The starting design was a nanobody of 125 residues that did not settle into any reliable position on its target, a cysteine-rich CPCC domain-containing protein from Listeria booriae. All structures and outcomes described here were predicted by a model, and none was measured in an experiment.

Target sequence: MNHEEEVLLECFCCHYLTIKERGNYEICAVCGWEDDGSNNKEIYSNANHMTLLEGQANFQKKHHSIKTIDLEISLKIREKYFLAE

Starting nanobody: QVQLQESGGGLVQAGGSLRLSCTTSGFTLSITQLSWFRQAPGEEREFVGAIEVRTGSTYYADSVKGRFTISRDNAKNTFYLQMNSLKTEDTAVYYCAAVIARPLGNPGYRITEYWGQGTQVTVSS

Folding the sequences together gives this model.
């Protein structure tokens, strides 16, 4: 009946469902946030060289990777990933 | 008994318009995203566009941007792809795909993706 099922976790930066394993430094395919496991907006993320709050603000203003990627590439990546509620 | 059914395909001259429908039934959770894809013979399936249902935000491939529009009916069981200024290169079988993200009670979600059977669009020159 179903085509595919998988279990994904929310990226804490962009809220898309892109993370397979929390805190494993996976790079979010939508926004480029490297998942160090923290959901604390004010803690500086060494992996990302900014706080989570800064990453979230950058994503919302630009609607693309916090590390600046081509918008066309970001839209193609989004066809594979979905926004969490 | 989840079902997606595309309709509205057919033959149209270049420069013309068509509206495709994707009728959804049997869903017990809200659809997270509804996407349209297309595939021409001998080619890979190509993303056309999507609507994020909760926010209403739409996204389109560059090849169709400005010509195609995705919308949803008031009863929330049918999604549309309005295709204007059609070109011969738009000839393909068009599919809708629906995604459900079911929360699991810890922070994870179970992602299920459903596909329709497709509807043929042929654009003649």
């Amino acid at each position: 009946m179903n085509h595919e099922e998988e279990v994904l976790l929310e990226c804490f930066c962009c809220h898309y469902l892109t993370i397979k394993e929390r805190g494993n430094y996976e790079i979010c395919a939508v926004c480029g946030w490297e998942d160090d496991g923290s959901n604390n907006k004010e803690i500086y993320s060494n992996a990302n060289h900014m706080t989570l709050l800064e990453g979230q603000a950058n994503f919302q203003k630009k609607h693309h990777s916090i590390k600046t990627i081509d918008l066309e590439i970001s839209l193609k990546i989004r066809e594979k990933y979905f926004l969490a509620e | 008994q989840v079902q997606l059914q595309e309709s509205g395909g057919g033959l149209v001259q270049a420069g013309g318009s068509l509206r495709l429908s994707c009728t959804t039934s049997g869903f017990t959770l809200s659809i997270t995203q509804l996407s349209w894809f297309r595939q021409a013979p001998g080619e890979e399936r190509e993303f056309v566009g999507a609507i994020e249902v909760r926010t209403g935000s739409t996204y389109y491939a560059d090849s169709v941007k400005g010509r195609f529009t995705i919308s949803r009916d008031n009863a929330k069981n049918t999604f549309y792809l309005q295709m204007n200024s059609l070109k011969t290169e738009d000839t393909a079988v068009y599919y809708c795909a629906a995604v459900i993200a079911r929360p699991l009670g810890n922070p994870g979600y179970r992602i299920t993706e459903y596909w329709g059977q497709g509807t043929q669009v042929t654009v003649s020159s």

Residues were numbered sequentially along each chain, without an antibody numbering scheme. Each variant was compared with the parent sequence, meaning the best design up to that point.

Pro107Ala/Ile111Leu, a pair of substitutions in the binder's CDR3 loop, gave a predicted loss. The first removed a ring that restrains the backbone, and the second moved the branch point of a hydrophobic side chain. Neither design had a dependable placement, so contacts could not explain the loss, and it could not be assigned to either substitution alone. Both were dropped.

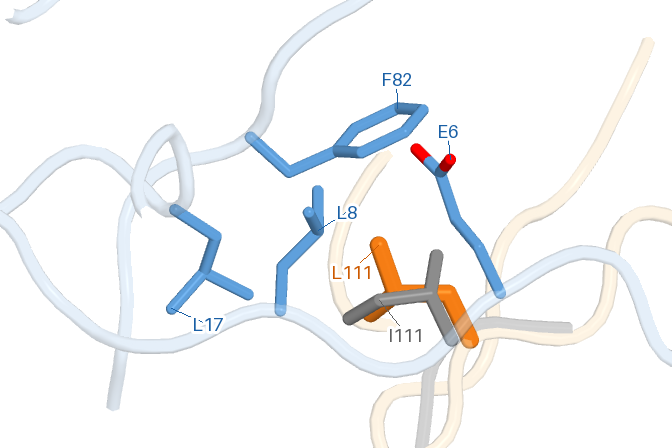
Ile111Leu is shown with the old side chain in gray, the new one in orange, and target residues Glu6, Leu8, Leu17 and Phe82 in blue. Throughout, dashed lines are the polar contacts of just the one model drawn; the discussion ignores those that don't recur across predictions.

Tyr114Leu, at the end of CDR3, was predicted to diminish binding. A broad aromatic ring and its hydroxyl gave way to a smaller aliphatic group. The position may have preferred the ring, but with the complex uncertain before and after, no particular contact could be implicated. Tyr114 stayed.

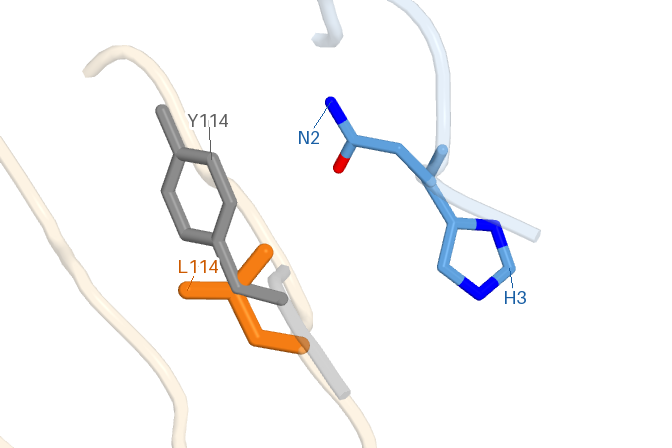
Tyr114Leu is shown with target residues Asn2 and His3.

Glu113Ile, one position earlier in CDR3, left predicted binding about the same. Exchanging a negative charge for a branched hydrocarbon was a substantial chemical change, yet the nanobody still found no well-defined site. The starting design remained the parent sequence.

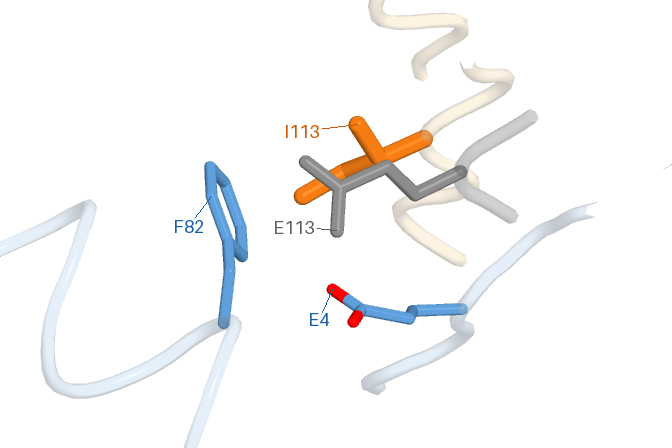
Glu113Ile appears alongside Glu4 and Phe82 of the target.

Ala101Leu, in CDR3, brought a predicted gain. Where the alanine design had no trustworthy placement, the new one was positioned with Leu101 against the target's Leu17 and Phe82. These two loop residues, distant in sequence, offered a shared hydrophobic surface, which leucine probably covered better than a lone methyl group could. The substitution was carried forward.

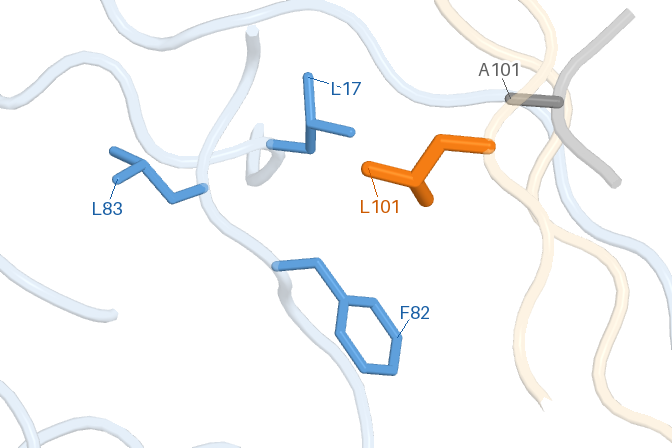
Ala101Leu is drawn with the target's Leu17, Phe82 and Leu83.

Gln33Arg, in CDR1, was predicted to boost binding greatly. Glutamine had simply rested against target Phe82. Arginine kept that contact and added hydrogen bonds to the backbone of target Arg78, Glu79 and Tyr81, where a helix gave way to a loop. Backbone carbonyls at the end of a helix often lack partners, so a long, positively charged hydrogen-bond donor was a plausible match. Elsewhere, binder Tyr114 gained contact with target Met1. Arg33 joined Leu101 in the parent sequence.

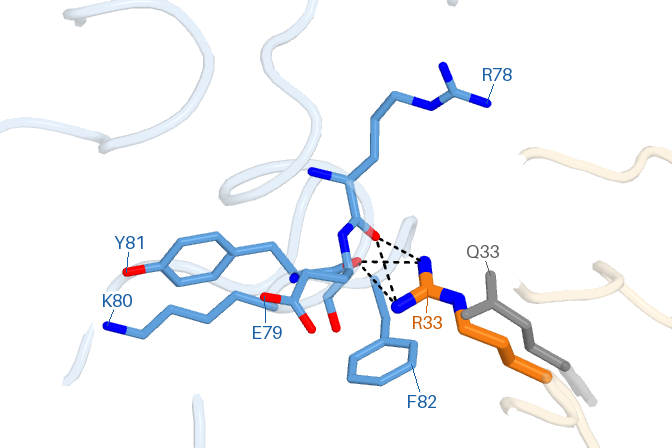
Gln33Arg is shown with target residues Arg78, Glu79, Lys80, Tyr81 and Phe82.

Arg110Tyr, in CDR3, produced a large predicted loss. Arginine had only grazed Glu5, Glu6 and Val7 on a strand of the target, but with tyrosine the complex could no longer be placed with confidence. Such light contact did not account for the size of the effect. A flexible positive side chain may have suited this acidic stretch much better than a bulky neutral ring. Arg110 was retained.

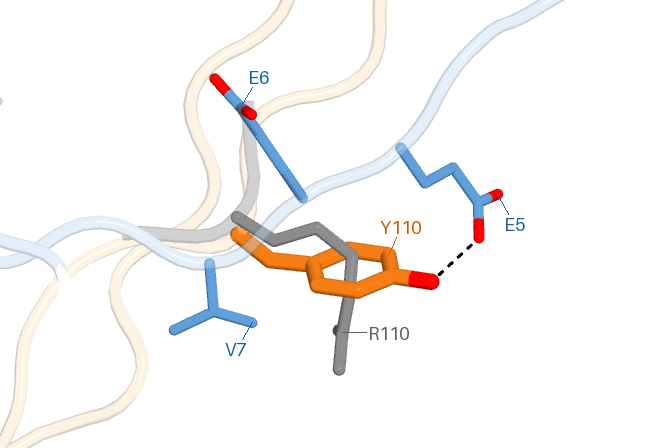
Arg110Tyr appears with Glu5, Glu6 and Val7 of the target.

Thr32Leu, in CDR1, was predicted to diminish binding sharply. Threonine had formed a hydrogen bond with target Glu85, whereas leucine lay against Phe82. Binder Tyr59 picked up a contact with target Glu79, but Arg33 lost its bond to the backbone of target Arg78, and the framework residue Phe47 came away from target Leu75 and Glu79. The larger side chain seemed to have bought its hydrophobic contact at the cost of a polar bond and a poorer fit along the helix. It was not kept.

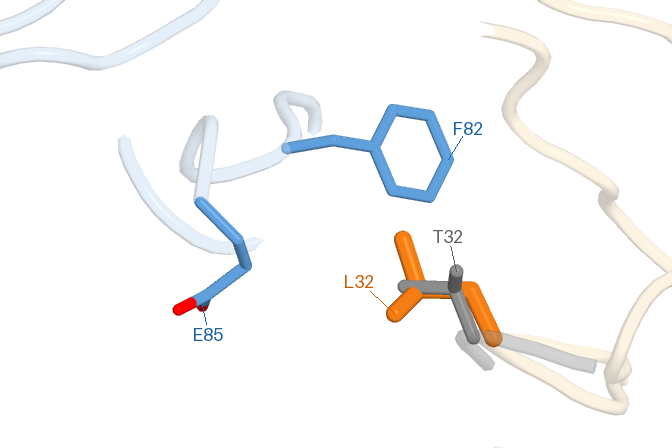
Thr32Leu is drawn with target residues Phe82 and Glu85.

With Tyr114Arg, in CDR3, came a large predicted loss. Tyrosine had lain against Met1 and His3 at the target's N-terminus, and the arginine variant had no reliable binding position. An aromatic face is a good partner for both methionine and histidine. Since leucine had also fared worse here, the ring itself appeared to matter, and the parent sequence kept it.

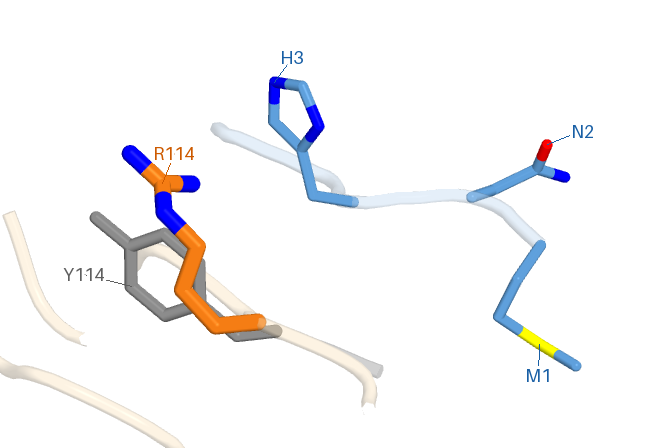
Tyr114Arg is shown with the target's Met1, Asn2 and His3.

Arg110Lys, in CDR3, made no appreciable difference to predicted binding. In place of arginine's faint contact with target Glu5, Glu6 and Val7, lysine lay along Glu5 and formed a salt bridge with it. The closer pairing brought no evident advantage, suggesting that a positive charge near the acidic strand counted for more than its exact geometry. The parent sequence was unchanged.

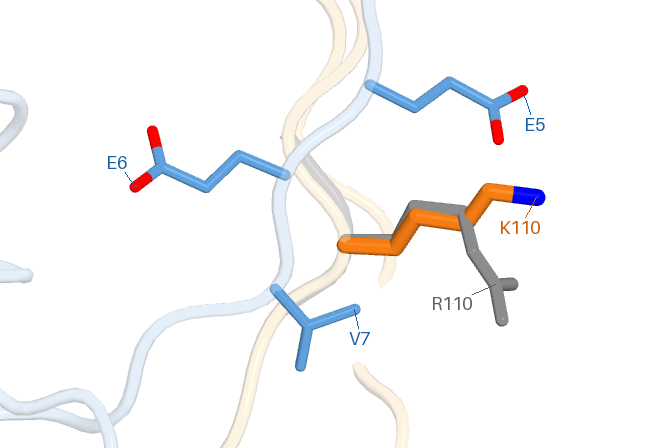
Arg110Lys is drawn alongside target Glu5, Glu6 and Val7.

Leu104Arg, also in CDR3, led to a predicted loss. Both side chains touched target Val7, so no missing contact explained the result. Valine offers only a small nonpolar surface, which presumably suited leucine better than a charged group that is costly to shield from water. Leu104 remained.

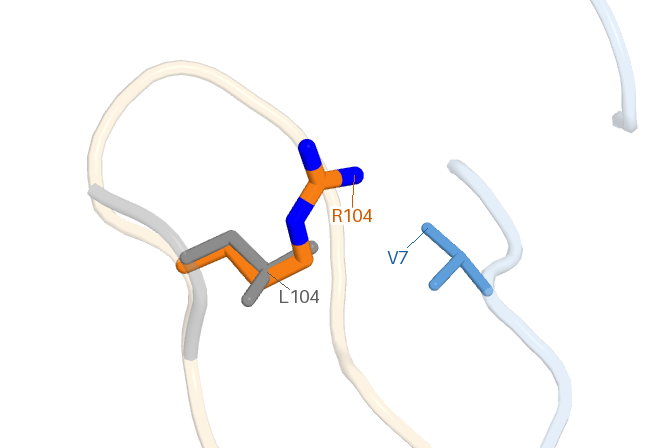
Leu104Arg appears with Val7 of the target.

Arg110Ser was predicted to diminish binding. Serine replaced arginine's glancing contacts on the strand with a hydrogen bond to target Glu5, while nearby binder Thr112 lost its contact with that same glutamate. Taken with tyrosine and lysine, this pointed to a preference for a long, positive side chain, with a small neutral one less damaging than a bulky ring. Arginine again stayed.

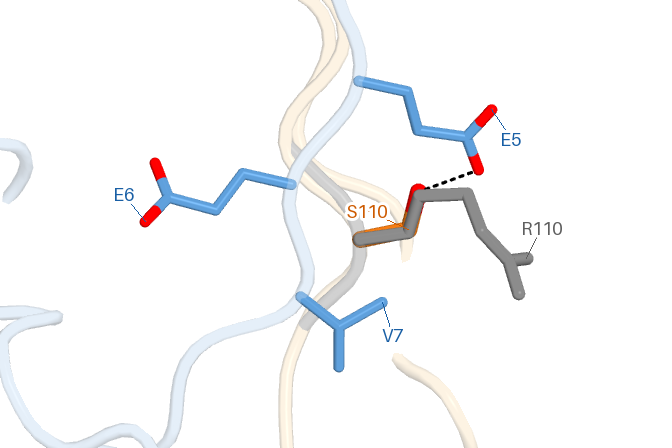
Arg110Ser is shown with target residues Glu5, Glu6 and Val7.

Tyr59Phe/Glu113Ile, in CDR2 and CDR3 respectively, yielded a predicted gain. Phe59 preserved tyrosine's packing against Leu75 and Arg78 on the target helix, though without the hydroxyl it gave up a hydrogen bond to the Arg78 backbone. Ile113 maintained the main-chain hydrogen bond with target Glu4 and removed a negative charge that had sat close to that residue's own.

Relief of this repulsion was a reasonable explanation, and isoleucine also tends to favor strand conformations. However, Glu113Ile alone had been neutral in the earlier, poorly placed design, and Tyr59Phe had not been tried separately, so neither could be given the credit. Both entered the parent sequence.

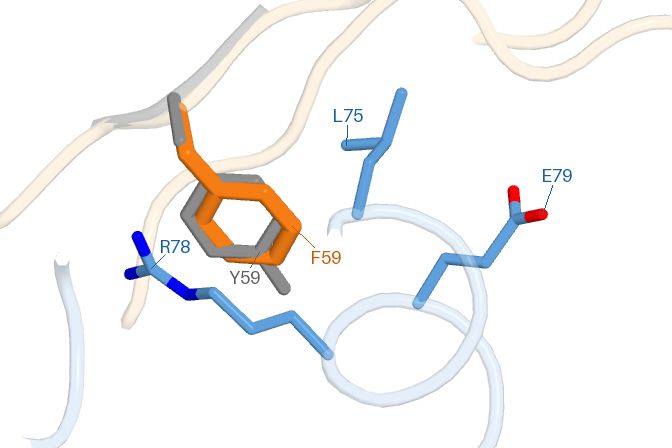
Tyr59Phe is drawn with Leu75, Arg78 and Glu79 of the target.

Arg54His, in CDR2, was essentially neutral for predicted binding. Arginine and histidine each only brushed Glu85, the target's last residue. The position apparently lay too near the rim of the interface for its length or charge to matter much, and the substitution was not adopted.

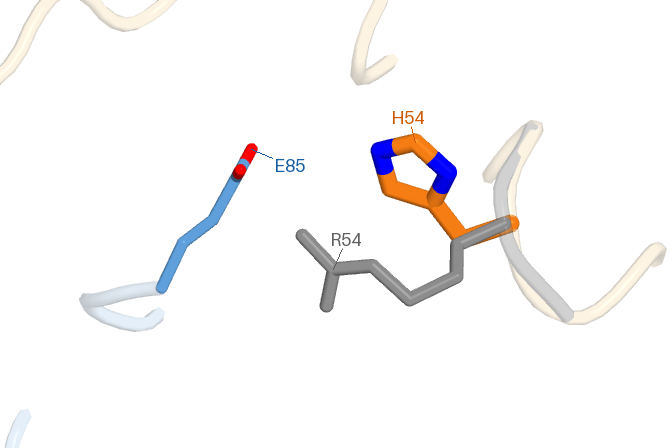
Arg54His appears with target Glu85.

Ile111Ala, in CDR3, resulted in a large predicted loss. Isoleucine had nestled against target Leu8, Leu17 and Phe82. Alanine held on to the main-chain hydrogen bond with target Glu6, but its side chain reached only Leu8. Although binder Pro107 gained contact with target Phe12, Arg33 lost its bond to the target's Tyr81 backbone, Phe59 left target Leu75, and Tyr109 left target Ala84. These scattered changes suggested that Ile111 was a hydrophobic anchor that helped seat the rest of the interface. It was retained.

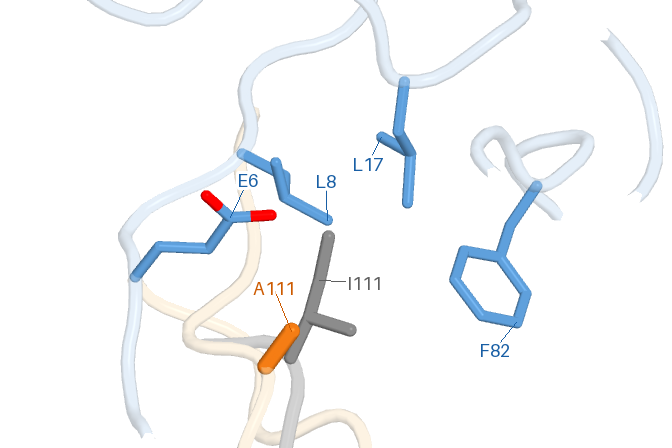
Ile111Ala is shown with the target's Glu6, Leu8, Leu17 and Phe82.

Pro107His, in CDR3, was predicted to boost binding. Proline had scarcely reached target Leu9 and Glu10. Histidine paired with Glu10 backbone to backbone, made a further hydrogen bond to it, and rested against target Phe12. Binder Phe59 also gained contact with target Glu79. Proline has no backbone NH to donate, so replacing it may have let CDR3 pair farther along the target strand, while the imidazole ring supplied both polar and packing surfaces. His107 was carried forward.

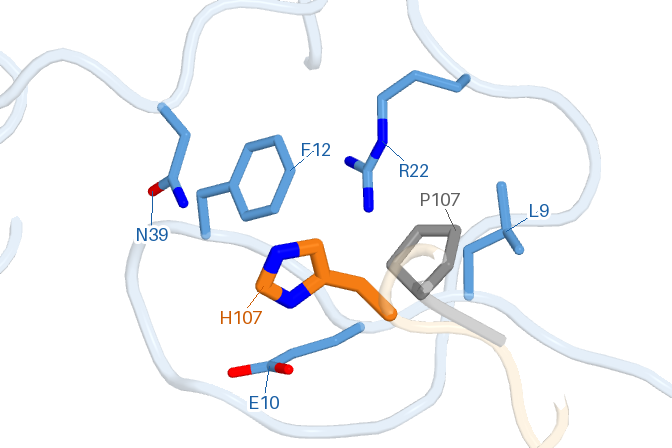
Pro107His is drawn with target residues Leu9, Glu10, Phe12, Arg22 and Asn39.

Val99Thr, near the start of CDR3, gave neither a clear predicted gain nor a loss. Threonine, similar to valine in shape, sat against target Phe82 as valine had, and a salt bridge appeared between the binder's framework Arg45 and target Glu4. The preserved shape probably explained why a hydroxyl was tolerated. Val99 stayed.

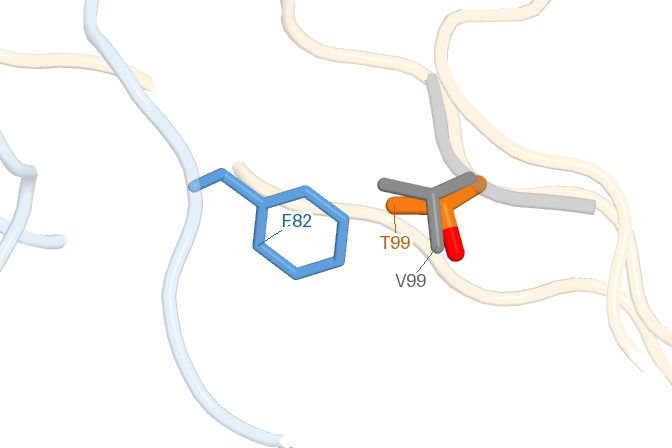
Val99Thr appears with Phe82 of the target.

The best design overall carried Gln33Arg/Tyr59Phe/Ala101Leu/Pro107His/Glu113Ile. It showed a large predicted gain over the start and had a confidently modelled interface.

Final nanobody: QVQLQESGGGLVQAGGSLRLSCTTSGFTLSITRLSWFRQAPGEEREFVGAIEVRTGSTFYADSVKGRFTISRDNAKNTFYLQMNSLKTEDTAVYYCAAVILRPLGNHGYRITIYWGQGTQVTVSS

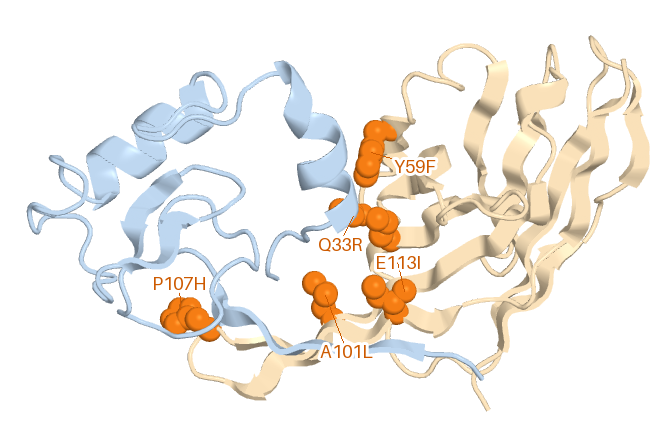
The whole final complex is shown with the target in pale blue, the binder in pale orange, and the side chains that differ from the start as orange spheres.

For this target, the predictions favored a CDR3 that ran alongside the N-terminal strand. Binder His107, Tyr109, Ile111, Ile113 and the adjoining framework Trp115 paired through their backbones with target Glu10, Leu8, Glu6, Glu4 and Asn2, respectively. Along this acidic edge, the preferred choices were histidine over proline at 107, arginine or lysine at 110, a nonpolar leucine at 104 against target Val7, and an aromatic ring at 114 against target Met1 and His3.

They also favored substantial aliphatic side chains at 101 and 111 to cover target Leu17 and Phe82, and arginine at 33 to bond with the backbone at the end of the helix. Binder Phe47 and Phe59 lay against that helix, with Phe59 and an uncharged Ile113 supported only as a pair. Positions 54 and 99 tolerated the substitutions tried. The changes to avoid, on these predictions, were shrinking Ile111, removing the positive charge at 110, replacing Tyr114 with leucine or arginine, putting arginine at 104, and exchanging the small, polar Thr32 for leucine.